# Changes to a nanobody against an ASCH domain-containing protein

Target, an ASCH domain-containing protein: MLYFAAVRRIARMGSMQPELSWPFEGEVFPQGLLAVVQKTVSAGEFPALTVIHDDEGDWLVSDGVHDPNDGASKLRHLHHVVDLDPSLARLATMPPGHVAWRATRYDVWTIEEWTYPDE

Starting nanobody: QLQLVESGGGLVQPGGSLRLSCEASGFTIRLYPMYWYRQAPGKQRELVAFIAPVGNTNYADSVKGRFTISRDNAKNTVYLQMNSLRPEDTAIYYCVTSIFRRLSYILYWGKGTPVTVSS

Computed backbone of the complex, before any changes:
């Protein structure tokens, strides 16, 4: 209970810095912005095919193909993932509460509203 | 509320076929990984089949070529077509999804539908 609250508070503190809050200055991902990145993507083994910008300002980057539970996703600086795949750069303008997805690394992103399901 | 309701289980002879259904509510399955797990008496739960949001599938070695996972996004329903059934396929079959929340993937389980394969 307290551990999860502390982890979330740390992530929130990072997003409370003005340059880390959406909308981002210059329409680029800031250097200090963190995201949760699926292991296959952060290892460069598979392209990012699904990107979530959730209602709370957090970012998730996944391949949308492999079982996300078959390995630990890790907290990474999002700009490093963009360096690996520059096609992510345009998603800096995606508002919270949205998901971007594509079928392959060569397709344009489809962006739509996204929200956590009710528990 | 998020719910997963399995149906289609029952008693079937070896070599027979069954089609399991999983109707989801409280979320749209289109953007989420969907799974079938099973648990035989006295054994651990095991993954049977996986379908990714982009439609990519994966199967346990024991069911490859006999089982097919599919989904109908319009009906918010996932299916498991089970052909050439064997006594060792006897188990309770569970529909499962994985949802990213609070920096982790959380598994949500249906109640299960029993399948018995016997003469």
């Amino acid at each position: 209970m307290l551990y999860f609250a502390a982890v979330r508070r740390i992530a929130r503190m990072g997003s409370m810095q003005p340059e880390l809050s959406w909308p981002f200055e210059g329409e680029v991902f800031p250097q200090g912005l963190l995201a949760v990145v699926q292991k296959t993507v952060s290892a460069g083994e598979f392209p990012a095919l699904t990107v979530i910008h959730d209602d709370e300002g957090d970012w998730l980057v996944s391949d949308g193909v492999h079982d996300p539970n078959d390995g630990a996703s890790k907290l990474r600086h999002l700009h490093h993932v963009v360096d690996l795949d520059p096609s992510l750069a345009r998603l800096a303008t995606m508002p919270p509460g949205h998901v971007a997805w594509r079928a392959t690394r060569y397709d344009v992103w489809t962006i739509e509203e996204w929200t956590y399901p009710d528990e | 509320q998020l719910q997963l309701v399995e149906s289609g289980g029952g008693l079937v002879q070896p070599g027979g076929s069954l089609r399991l259904s999983c109707e989801a509510s409280g979320f749209t399955i289109r953007l989420y990984p969907m799974y079938w797990y099973r648990q035989a008496p006295g054994k651990q739960r095991e993954l049977v089949a996986f379908i990714a949001p982009v439609g990519n599938t994966n199967y346990a070695d024991s069911v490859k070529g006999r089982f097919t996972i599919s989904r109908d996004n319009a009906k918010n329903t996932v299916y498991l077509q089970m052909n050439s059934l064997r006594p060792e396929d006897t188990a309770i079959y569970y529909c499962v999804t994985s949802i990213f929340r609070r920096l982790s993937y959380i598994l949500y389980w249906g109640k299960g539908t029993p399948v018995t394969v016997s003469s």

The site centers on two target loops. Nanobody CDR2 lies along the G64–N69 stretch, while CDR1 and CDR3 reach both that loop and the C-terminal tail around W114–P117. Numbering is sequential along each chain, not by antibody convention.

All structures and outcomes are computed, so effects on binding, however believable, remain unmeasured. Each step is compared with the reference, the best design so far.

## Step 1: R30H + Y32F + I99V + S104R

The combination ranks better than the start and becomes the reference. H30 trades a salt bridge with target E112 for packing against target W101. F32 gives up a hydrogen bond to target W114 and rests against W114 and P117, while nanobody V99 adds target Y116 to its P117 contact. Position 104 has no lasting partner either way. Elsewhere, nanobody R101 gains a salt bridge with target E56. Nonpolar packing on the tail may help, but no change can be credited alone.

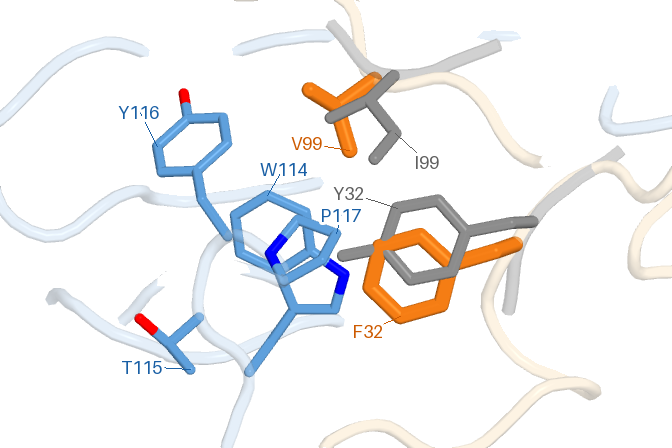
Y32F and I99V beside target W114–P117, with old side chains gray, new ones orange and target residues blue. In every panel, a dashed line is a polar contact in that particular model; the text goes by what most predictions agree on, which may be fewer bonds.

## Step 2: L107E

This change ranks worse. L107 in CDR3 only grazes target N69, and the variant cannot be placed reliably. So light a contact explains little, though an added negative charge may suit this acidic site poorly.

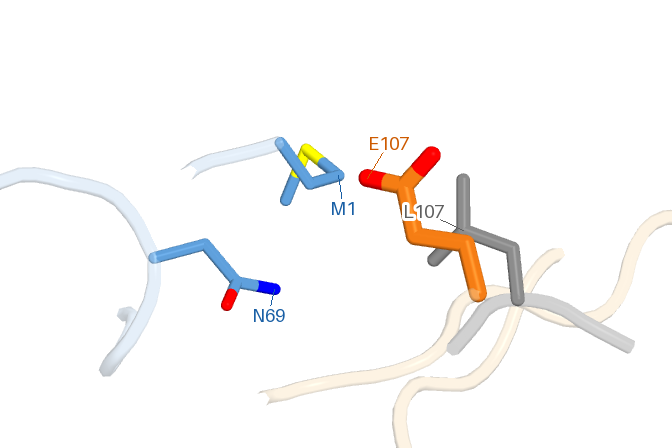
L107E with target M1 and N69.

## Step 3: L31N + F50L + P53Q + V54T

Together these rank far worse, leaving no dependable pose. In the reference, L31 meets target V99 and W114, F50 covers target H66–P68, V54 lies against target G64 and V65, and P53 skims G64. Making these side chains smaller or more polar probably erodes packing, though their shares are unknown.

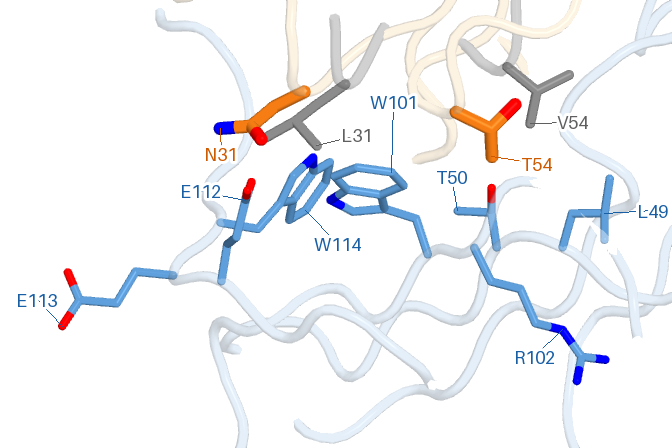
V54T and L31N with target residues including T50, W101 and W114.

## Step 4: F32V + F50M + N56L + R104Y

The variant ranks far worse, and its placement is uncertain. It removes the rings of F32, on target W114 and P117, and F50, on target H66–P68. Leucine also cannot make N56's side-chain hydrogen bond to the target V65 backbone. Any of these losses could matter; R104 has no regular contact to lose.

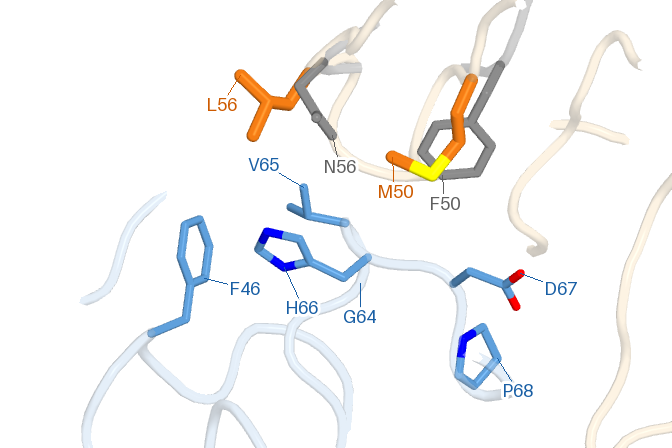
F50M and N56L beside target G64–P68.

## Step 5: L31R + R101W + L103I + Y105L

These changes rank far worse, with no convincing pose. A charge replaces L31 beside nonpolar target V99 and W114. In CDR3, tryptophan cannot keep R101's salt bridges to target E56 and E119, and leucine lacks the hydroxyl with which Y105 can bond to the target P68 backbone. L103, here against target Y3, A6 and V7, also changes shape. The effects cannot be separated.

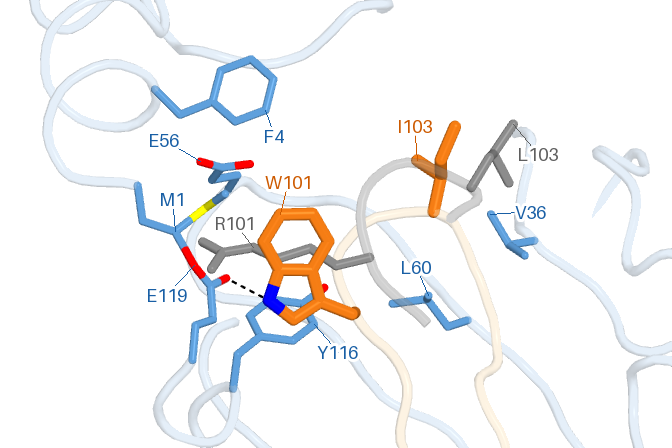
R101W and L103I with target residues including V36, E56, Y116 and E119.

## Step 6: F32Y + V99P + R102S + R104S

The set ranks far worse and yields no trustworthy complex. Positions 32 and 104 revert to their starting residues. Serine removes the charge that pairs nanobody R102 with target E56, and proline may distort CDR3 where it meets target Y116 and P117. Neither explanation is tested alone.

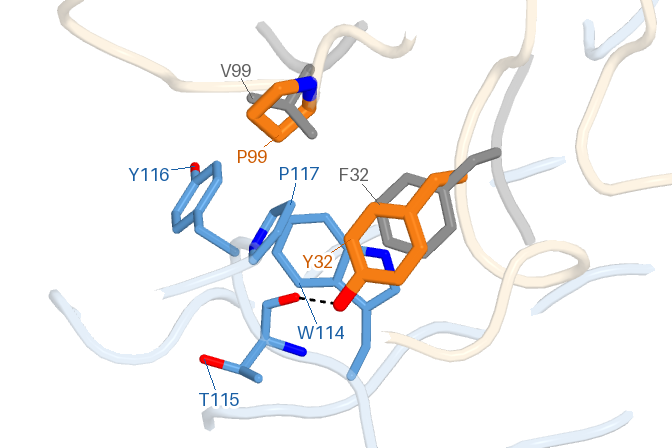
F32Y and V99P beside target W114–P117.

## Step 7: Y35T

Threonine ranks worse, and the pose becomes doubtful. Y35 in CDR1 hydrogen-bonds to target D67 and N69 and leans on D67. Threonine also has a hydroxyl, but is probably too short to reach them.

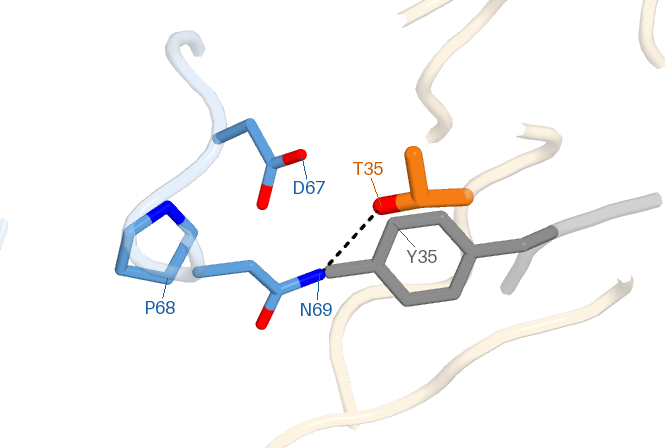
Y35T with target D67, P68 and N69.

## Step 8: R101V

The design ranks worse, with no reliable placement. R101 in CDR3 pairs with target E56 and E119 and lies against Y116. Valine has neither the charge nor the reach, suggesting that these acidic residues favor a long, positive partner.

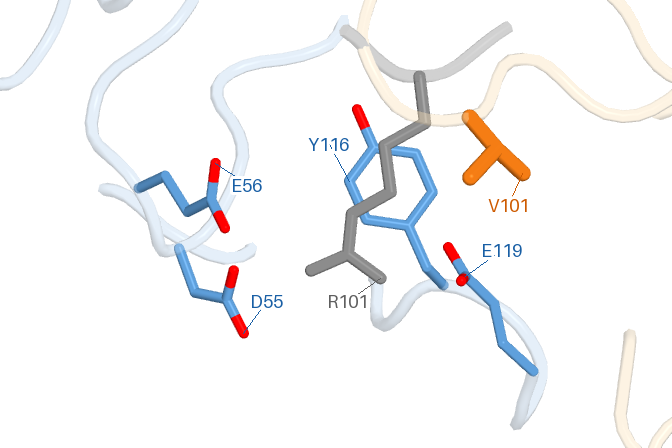
R101V with target D55, E56, Y116 and E119.

## Step 9: L31I

Isoleucine ranks about the same, so the reference keeps leucine. This CDR1 position still touches target V99 but exchanges W114 for W101. CDR3 gains some packing while losing the salt bridge from R101 to target E56 and a hydrogen bond to target P68. Gains and losses may cancel.

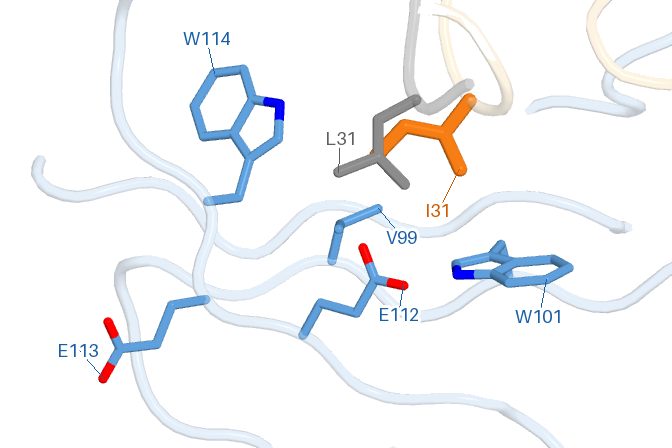
L31I with target V99, W101 and E112–W114.

## Step 10: P53M

Methionine ranks far better and is carried forward. Proline at this CDR2 position hardly reaches target G64, whereas M53 settles against target T50, V99 and W101. A long, flexible, nonpolar side chain appears to cover a patch that proline leaves unused. Nanobody L31 also gains a backbone hydrogen bond to target W114, although H30 loses its packing on target W101.

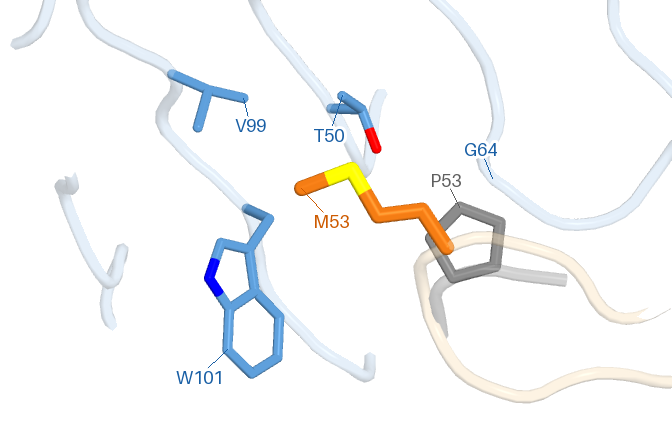
P53M with target T50, G64, V99 and W101.

## Step 11: L103I

This swap ranks worse. L103 in CDR3 touches target M13 in the current reference, but isoleucine finds no consistent partner, and the bond from nanobody L31 to target W114 disappears. Branching next to the backbone may fit poorly here.

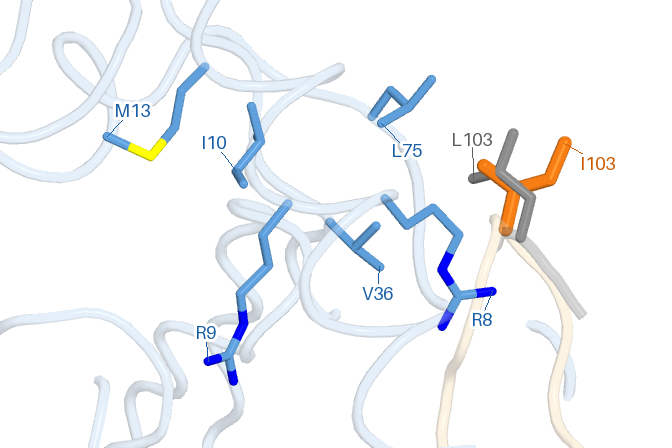
L103I with target residues including I10, M13, V36 and L75.

## Step 12: A52S

Serine ranks better and joins the reference. Alanine only brushes target G64 and V65; S52 sits against G64 and hydrogen-bonds to its backbone. Nanobody N56 and N58 gain bonds to the backbone of target G64 and V65, respectively, and V54 reaches target W101. The small hydroxyl seems to help align CDR2 along this loop.

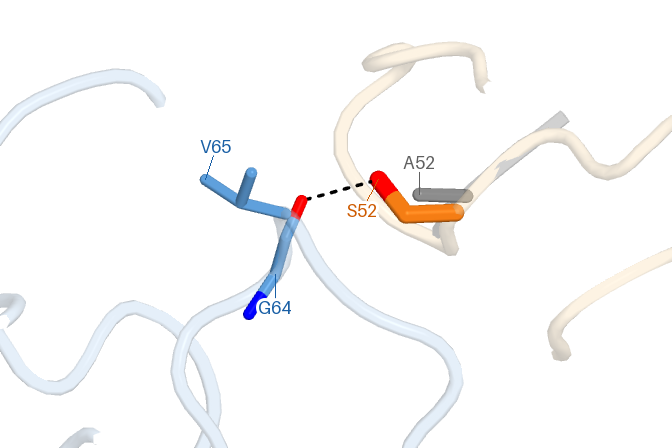
A52S beside target G64 and V65.

## Step 13: F50R

With arginine the design ranks far worse and has no credible pose. F50 in CDR2 spans target H66, D67 and P68. Although D67 is acidic, a flexible, charged side chain apparently cannot replace the ring's packing surface.

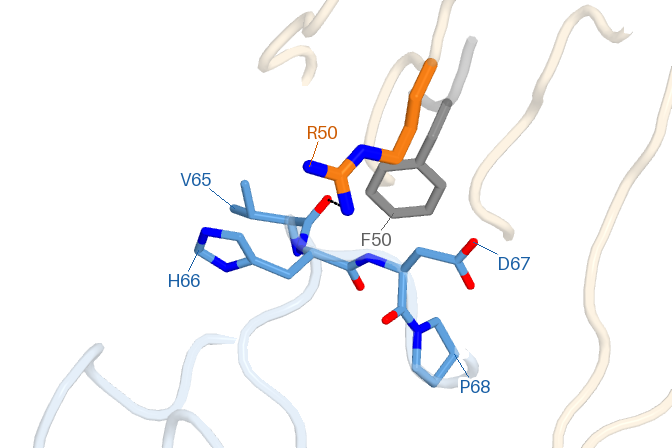
F50R beside target V65–P68.

## Step 14: F27V + F32Y + F50Y + Y108D

The group ranks far worse, and the pose moves. Y50 retains the contacts with target H66–P68, while Y32 keeps its packing and adds a hydrogen bond to the target T115 backbone. However, V27 nearly loses target P117, and D108 gives up tyrosine's contacts with target P117 and D118. Removing two rings from the tail and adding negative charge near D118 may be responsible, but the new tyrosines cannot be cleared.

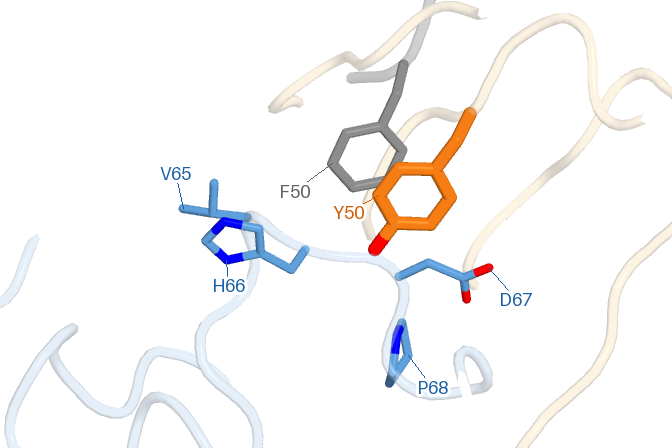
F50Y beside target V65–P68.

## Step 15: L103V

Valine ranks far worse. L103 now rests on target L75, whereas V103 holds no contact, and nanobody Y105 loses target G71. Valine branches near the backbone like isoleucine, so leucine's shape and reach may matter. Its partner varies between models, leaving the exact fit uncertain.

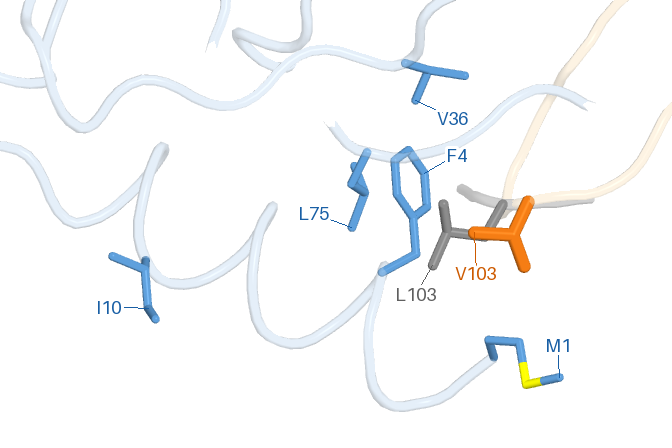
L103V with target residues including I10, V36 and L75.

## Step 16: L31V

The change ranks far worse. L31 packs against target W114 and makes a backbone hydrogen bond to it; V31 touches target W101 instead. CDR2 contacts rearrange too, with F50 losing target P68 and M53 exchanging target T50 for L49. Since isoleucine is tolerated in an earlier reference, reduced size is a likelier cause than branching.

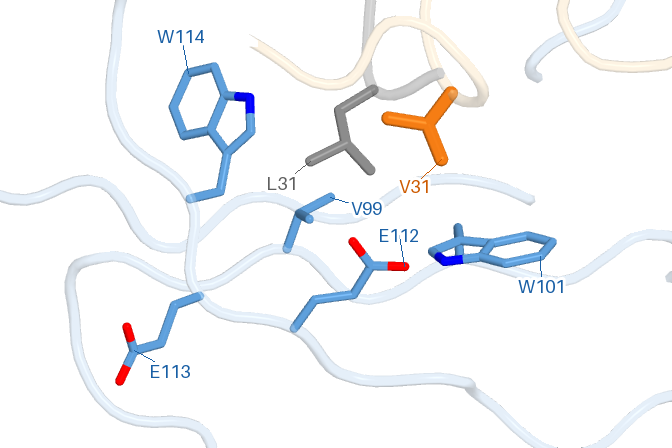
L31V with target V99, W101 and E112–W114.

## Step 17: S98D

Aspartate ranks far worse, with the complex poorly defined. S98 in CDR3 hydrogen-bonds to target N69. The larger, charged replacement lacks serine's donor hydroxyl and may be repelled by target D67 and D70 in that loop.

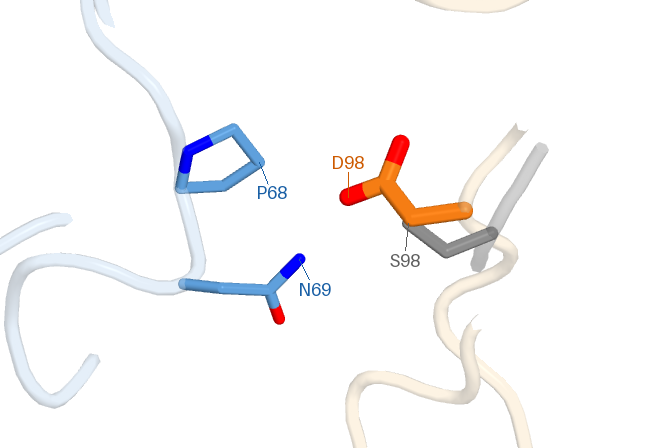
S98D beside target P68 and N69.

## The final design

The best design is the reference from step 12, carrying R30H + Y32F + A52S + P53M + I99V + S104R. It ranks far better than the start, and its interface is predicted with confidence.

Final nanobody: QLQLVESGGGLVQPGGSLRLSCEASGFTIHLFPMYWYRQAPGKQRELVAFISMVGNTNYADSVKGRFTISRDNAKNTVYLQMNSLRPEDTAIYYCVTSVFRRLRYILYWGKGTPVTVSS

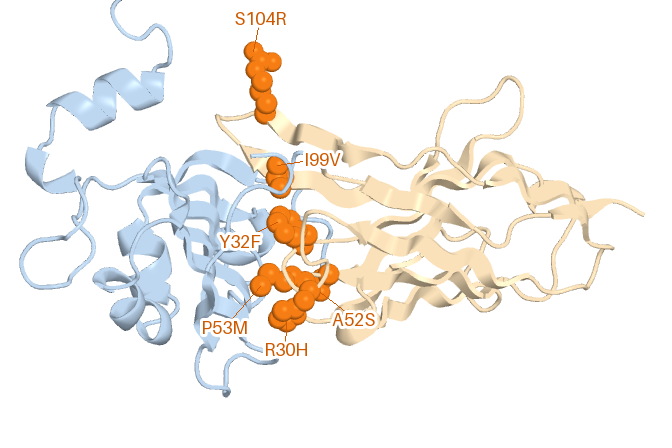
The final complex, with the target pale blue, the nanobody pale orange and side chains that differ from the start as orange spheres.

## What this target wants

The predictions favor a long nonpolar side chain at nanobody position 53, reaching target T50, V99 and W101. Along target G64–N69, they favor a ring at nanobody position 50 and neutral hydrogen-bonding groups of suitable length: serine at 52 and 98, tyrosine at 35.

On the target's tail, the modelled interface rests on nanobody F27, L31, F32, V99 and Y108, although only position 31 is tested alone. In CDR3, the predictions prefer arginine at 101, facing target E56, and leucine at 103.

They disfavor arginine at 50, acidic residues at 98 or 107, shorter side chains at 31, 35 or 101, and branching next to the backbone at 103.